Tuning a helical minibinder against the ribonuclease VapC

The target is an archaeal VapC ribonuclease. Its site is a stretch of loops and neighbouring helices, where a small hydrophobic patch lies among charged side chains, amides and exposed backbone.

Target sequence: MIIDSNFLIDILNNDSNAVKKLEELKERKEPLLLAPGVLYELYSGTESEKEITRIENELNQAELTPAIEKEAARIRKKLTAEGKPISSIDYLIAGTARHLNEKILTRDEHFKRIEELKVEEF

Starting binder, 83 residues: PSVDEFMALINAASTEEEVVSVIERILAEHGEELTENSRYMLEALIVRLQSGELTVEFVKHQVRAVLRNLRRLLRQAEEAANQ

Backbone model:
Amino acid sequence: MIIDSNFLIDILNNDSNAVKKLEELKERKEPLLLAPGVLYELYSGTESEKEITRIENELNQAELTPAIEKEAARIRKKLTAEGKPISSIDYLIAGTARHLNEKILTRDEHFKRIEELKVEEF
Amino acid sequence: PSVDEFMALINAASTEEEVVSVIERILAEHGEELTENSRYMLEALIVRLQSGELTVEFVKHQVRAVLRNLRRLLRQAEEAANQ
């Protein structure tokens, strides 16, 4: 499962929906993977660096590879041609999930428009 | 075996069976020192490798990432014990 920064922020703020989803993922032993750029978004925000470092130590990270960059670029070209651009970080997240054949856990509807991308909502 | 010894073992592994054997040994020897997420990752890698969903090279990359994280955690624990 590829996770975005919003899920982690909601966990840190004790959001009931995010906490319930985390419990569900633990019960089914779902491995959680940080996409490239998610730590950048967390450290750029207002959350405690101590708490972000704890998350960084507890979760595994996907490495940004040339193959993932190519996948993200293909997604960007397609969405830009359709007039539906998303953020640069979201292209990297989507490219990571699609390259690794992983689901994305997200609240963002725009991931659903990406072909061959598995989405789980929280 | 130490984390560095497991790093050498995974680097030398070339077949699905060798990679699975290394993962199983990591779980057996370092299971209590791994995070819950790392244990779930290693278990999923075995299943997905054996099903043909993942390649040997991709699984080796993920195992190295787990070992780097474990080495970092063990160093943190050692530093905490020395303070």

The binder meets the target through helices 3 and 4 and nearby loops. All structures and outcomes here are computed predictions, not measurements, and real binding may differ. Each variant is made from, and compared with, the baseline, meaning the best design so far. Target residues are identified as such, and all others belong to the binder.

Variant 1. M41Y/L73K changes a helix 3 methionine resting on target P31 and L33, and a helix 4 leucine lying against target N57. The pair is predicted to be tolerated, and the baseline stays. Y41 keeps the methionine's partners, K73 finds no lasting contact, and N37 loses its hydrogen bond to target N60. An aromatic ring seems able to cover this hydrophobic patch too.

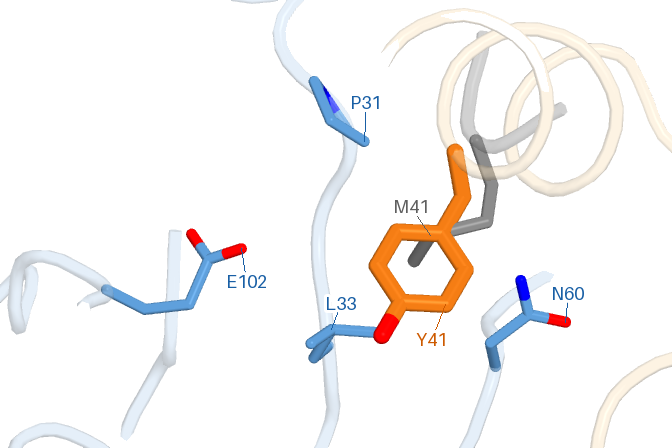
M41Y is shown with target P31, L33, N60 and E102, with the old side chain gray, the new one orange and target residues blue. Dashes in these pictures mark polar contacts in a single prediction; some don't hold up in repeat predictions, and the text doesn't count them.

Variant 2. In Y40W/Q62M, the original helix 3 tyrosine lies against target K29 and P31, while the helix 4 glutamine only grazes target L33. Predicted affinity increases, and both substitutions enter the baseline. W40 lies along target K26 and K29, and M62 settles on target L33. N37 trades its bond to target N60 for contacts with target E58. A broad ring suits the hydrocarbon stems of lysines, and methionine suits leucine, so either change could be responsible.

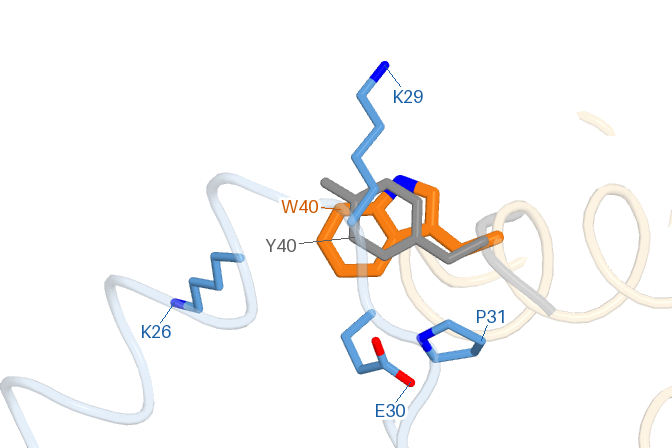
Y40W is shown with target K26, K29, E30 and P31.

Variant 3. T35N/W40D replaces a loop threonine that touches target E58 and hydrogen-bonds to its backbone, along with the tryptophan on target K26 and K29. Predicted affinity is about the same, and neither substitution is kept. N35 has no stable partner, and D40 just brushes target K29. The binder shifts, and N37 loses contacts, but L45 reaches target P31 and R48 engages target R28 and E30. These gains may offset the losses.

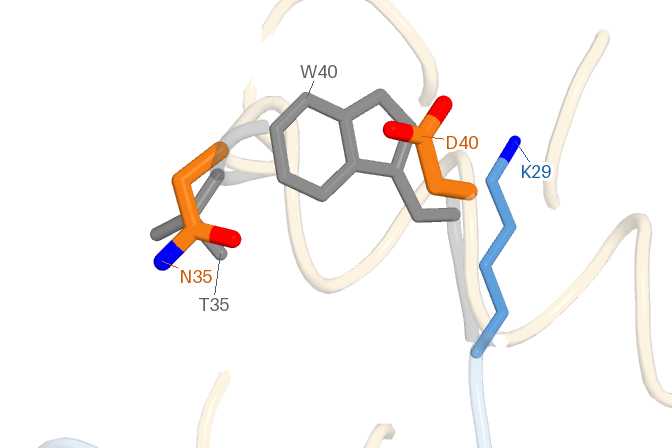
T35N/W40D is shown with target K29, with the old binder superimposed on the new pose.

Variant 4. L73R alters the helix 4 leucine that touches target N57. It is predicted to be tolerated and is not carried forward. R73 keeps that contact, N69 gains hydrogen bonds to the backbone of target E56 and L59, and N37 lets go of target E58. Beside a polar asparagine, arginine's long stem apparently serves as well as leucine.

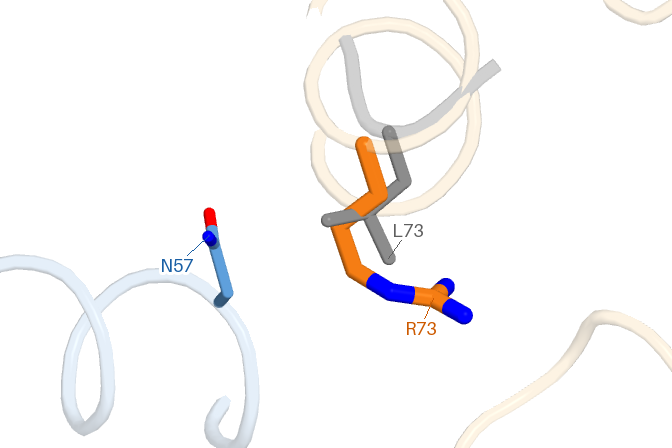
L73R is shown beside target N57.

Variant 5. N69P/L73N changes two helix 4 residues at target N57: the asparagine bonded to its backbone and the leucine resting against it. This variant is predicted to bind more weakly and is set aside. Neither new residue holds a contact, and the binder shifts toward target R28, K29 and P31, losing bonds from T35 and N37. Proline lacks the backbone hydrogen that a helix needs, making it the likelier cause, though it is not tested alone.

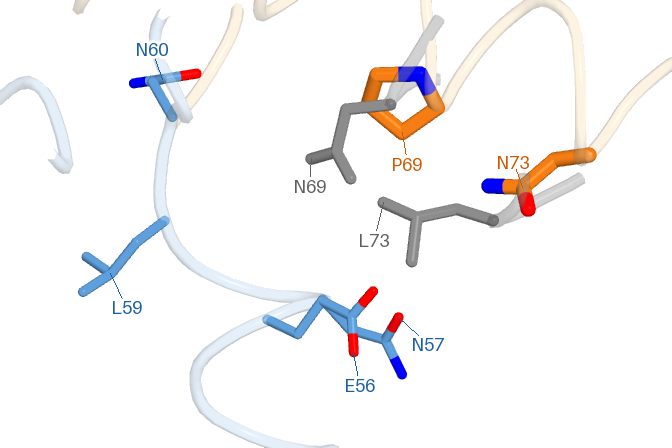
N69P/L73N is shown with target E56, N57, L59 and N60.

Variant 6. V66Y/N69F puts two aromatic residues on helix 4, where V66 lightly touches target N60 and N69 bonds to the backbone of target N57. Predicted affinity decreases sharply, so the baseline stands. The binder cannot be placed reliably, which leaves no new contacts to interpret. Two large rings may simply be too bulky for this polar surface.

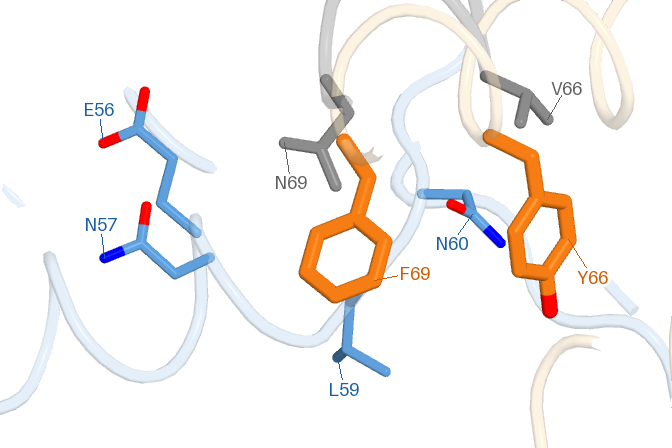
V66Y/N69F is shown with target E56, N57, L59 and N60.

Variant 7. R72G removes a helix 4 side chain that lies against target E56 and hydrogen-bonds to its backbone and to target N57. The substitution is predicted to be tolerated, leaving the baseline unchanged. G72 makes no persistent contact. N37 exchanges target E58 for target N60, and N69 gains a bond to the backbone of target L59. The arginine's contacts look dispensable, perhaps because other bonds compensate.

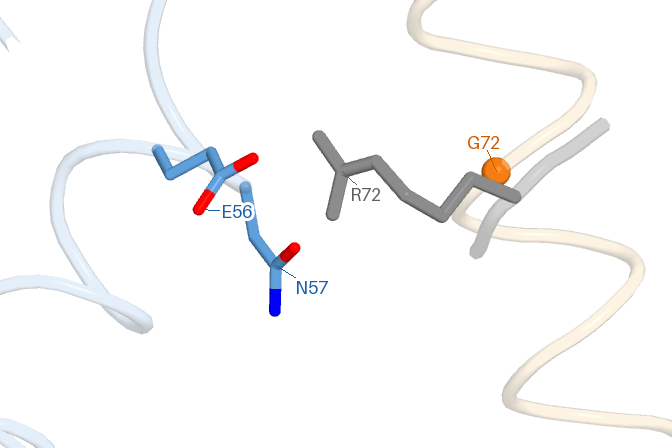
R72G is shown with target E56 and N57.

Variant 8. E53R/R72Q changes a loop glutamate that skims target N101, and the same arginine at target E56 and N57. The combination is predicted to be damaging and is dropped. Neither new side chain engages the target. T35 and N37 lose their bonds to the target backbone at E58 and L32, while L45 and R48 gain contacts. Since glycine is tolerated at 72, losing the arginine is an incomplete explanation, and the charge reversal at 53 may contribute.

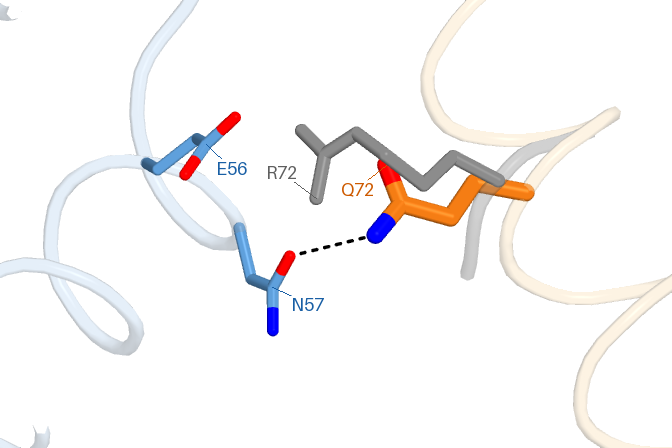
R72Q is shown with target E56 and N57.

Variant 9. T35I replaces the loop threonine that both touches target E58 and bonds to its backbone. Predicted affinity decreases, and threonine stays. I35 keeps the touch but not the bond, and nearby N37 loses contacts with target E58 and L59. Asparagine also loses this bond in variant 3 without a net penalty, so the trouble may be a hydrophobic branch unsettling this polar corner.

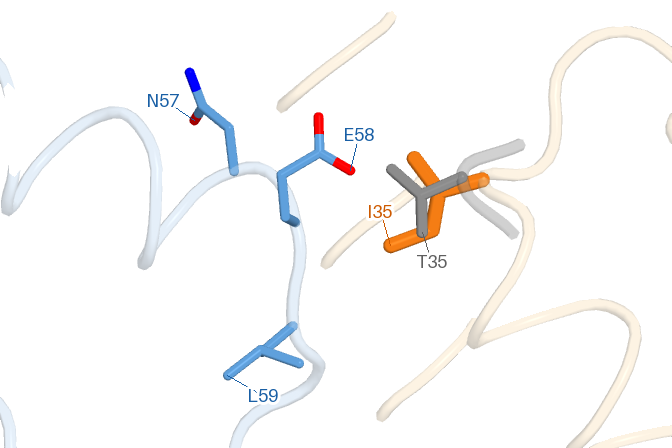
T35I is shown with target N57, E58 and L59.

Variant 10. M62T/R72K alters two helix 4 residues, the methionine on target L33 and the arginine at target E56 and N57. The variant is predicted to bind more tightly and becomes the baseline. T62 still touches target L33, while K72 keeps both hydrogen bonds and adds a salt bridge to target E56. Elsewhere, T35 releases target E58, N37 moves its bond from the backbone of target L32 to that of target E58, and L45 and R48 reach target P31 and R28. The new charge pair plausibly helps, but the two substitutions cannot be credited separately.

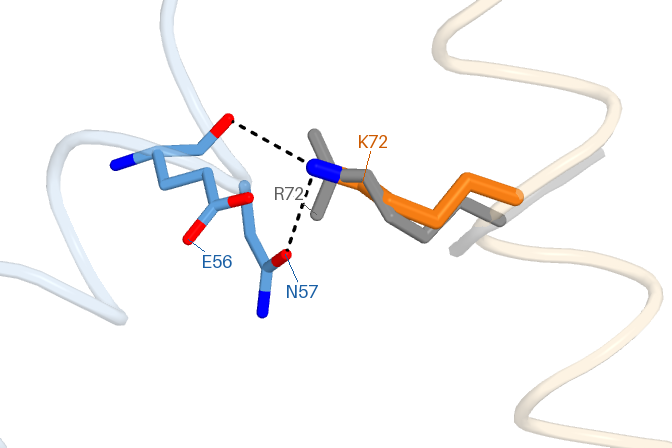
R72K is shown with target E56 and N57.

Variant 11. R68I replaces a helix 4 arginine that bonds to the backbone of target Q61 and forms a salt bridge with target E63. It is predicted to be damaging, so arginine remains. I68 has no regular partner, and nothing is gained elsewhere. The lost polar contacts may matter in this baseline, although the cost could also be particular to isoleucine.

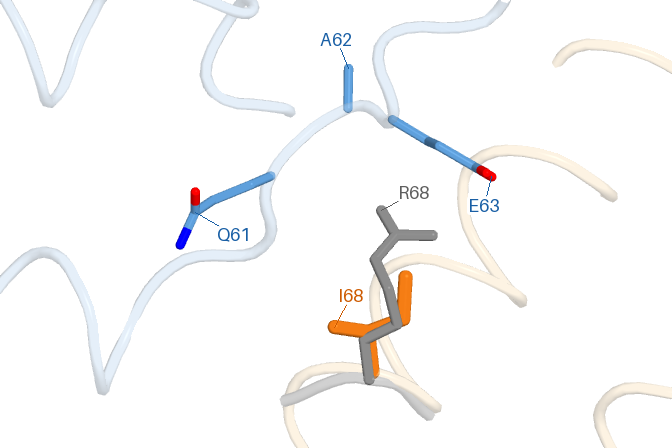
R68I is shown with target Q61, A62 and E63.

Variant 12. M41L/R64K changes the helix 3 methionine, now against target P31 and N60, and a helix 4 arginine that scarcely reaches target E63. Predicted affinity decreases, and the pair is discarded. K64 forms a salt bridge with target E63, but L41 touches only target P31, and S38 loses its hydrogen bond to target N60. Leucine may lack the reach of methionine or tyrosine, and an added salt bridge does not guarantee a net gain.

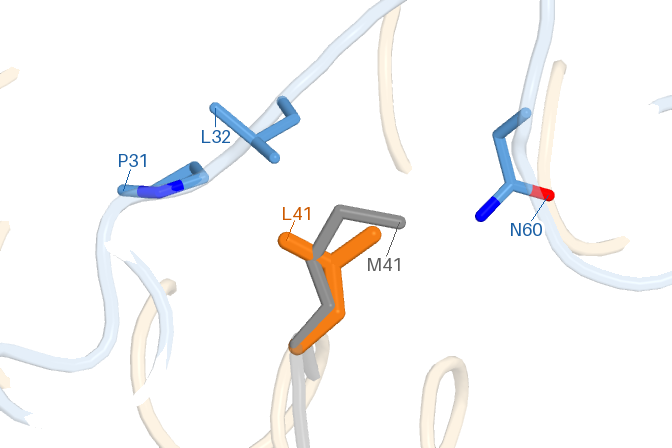
M41L is shown with target P31, L32 and N60.

Variant 13. F58Q exchanges a helix 4 phenylalanine, nestled among target P31, L33, L100 and E102, for glutamine. Predicted affinity increases greatly, giving a new baseline. Q58 still touches target L100 and adds a hydrogen bond to the backbone of target H99. T35 and N37 regain their bonds to the backbone of target E58 and L32, while the contacts that N37, L45 and R48 acquired in variant 10 disappear. Here the gain belongs to one substitution. A slimmer, polar side chain probably satisfies an exposed backbone group and lets the binder seat better, even though it touches less of the patch.

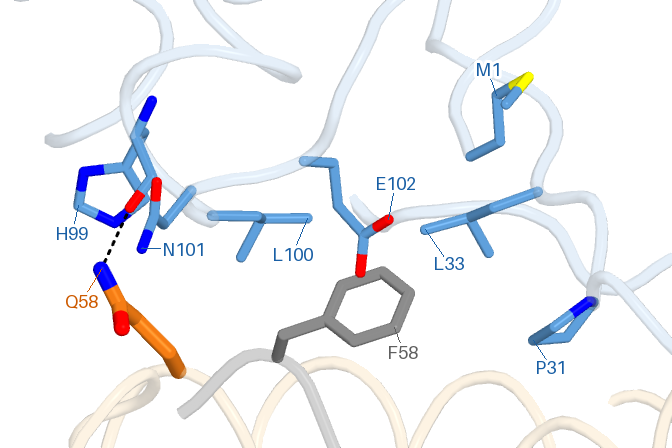
F58Q is shown with target residues including P31, L33, H99, L100 and E102.

Variant 14. S14T/W40D changes a loop serine with no settled target contact and the tryptophan on target K26 and K29. Predicted affinity hardly changes, and the baseline holds. T14 likewise has no partner, D40 touches only target K29, and N37 stops resting against target L32. As in variant 3, the large ring appears optional, perhaps because an acid also suits these lysines.

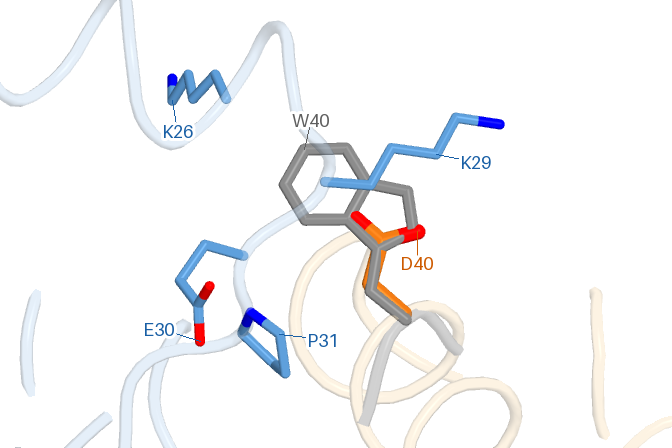
W40D is shown with target K26, K29, E30 and P31.

Variant 15. R68V replaces the arginine that still engages the backbone of target Q61 and the charge of target E63. The substitution is predicted to be tolerated but is not adopted. V68 makes no lasting contact, while the backbone of N37 gains a bond to target E58. Isoleucine loses the same contacts at a cost in variant 11, so those losses do not explain the difference. The baseline containing Q58 may depend on them less.

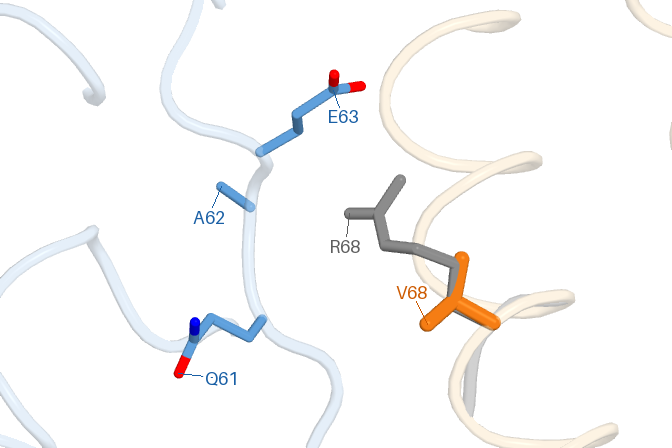
R68V is shown with target Q61, A62 and E63.

Variant 16. R48H/R68L replaces that same arginine at target Q61 and E63, plus a helix 3 arginine that bonds to the backbone of target N101 and pairs with target E102. The variant is predicted to bind more weakly and is not kept. Neither new residue holds the target, although E53 gains a salt bridge to target K118 and the N37 backbone bonds to target E58. Given the tolerance of R68V, histidine's shorter reach and weaker charge are the likelier cause, but leucine may share the blame.

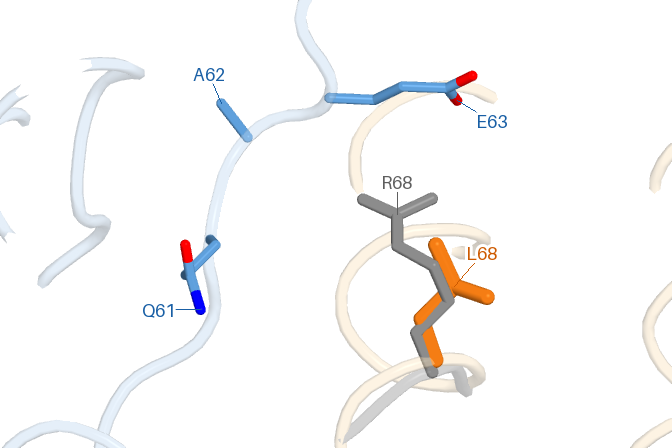
R68L is shown with target Q61, A62 and E63.

The best design overall is variant 13, which carries Y40W/F58Q/Q62T/R72K relative to the start. It is predicted to bind far more tightly than the starting binder, and its interface is modelled with confidence.

Final sequence: PSVDEFMALINAASTEEEVVSVIERILAEHGEELTENSRWMLEALIVRLQSGELTVEQVKHTVRAVLRNLRKLLRQAEEAANQ

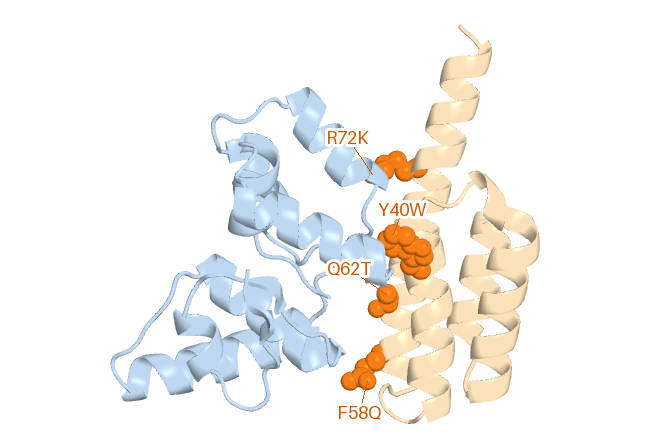
The final complex is shown with the target pale blue, the binder pale orange and the side chains that differ from the start as orange spheres.

Against this target, the predictions favor polar side chains that reach exposed backbone around a modest hydrophobic contact. The clearest preference is glutamine over phenylalanine at 58, bonding to target H99 while touching target L100. In the final model, T35, N37 and N69 likewise bond to the backbone of target E58, L32 and N57. S38, H61 and Q76 add bonds to target N60, E63 and N57, although these three and N37 are never varied.

The patch at target P31 and L33 appears to suit methionine or tyrosine at 41. Positive residues fit the acidic edges, with R48 at target E102 and K72, introduced together with T62, at target E56. Even so, position 72 can lose its arginine with little predicted effect. Positions 40 and 73 accept varied chemistry, and the need for R68 seems to depend on context.

The predictions argue against isoleucine at 35 or 68. With less certainty, because the substitutions come in pairs, they also disfavor proline at 69, leucine at 41, histidine at 48 and arginine at 53. The largest predicted loss comes from placing aromatic rings at both 66 and 69, where the smaller valine and hydrogen-bonding asparagine are favored.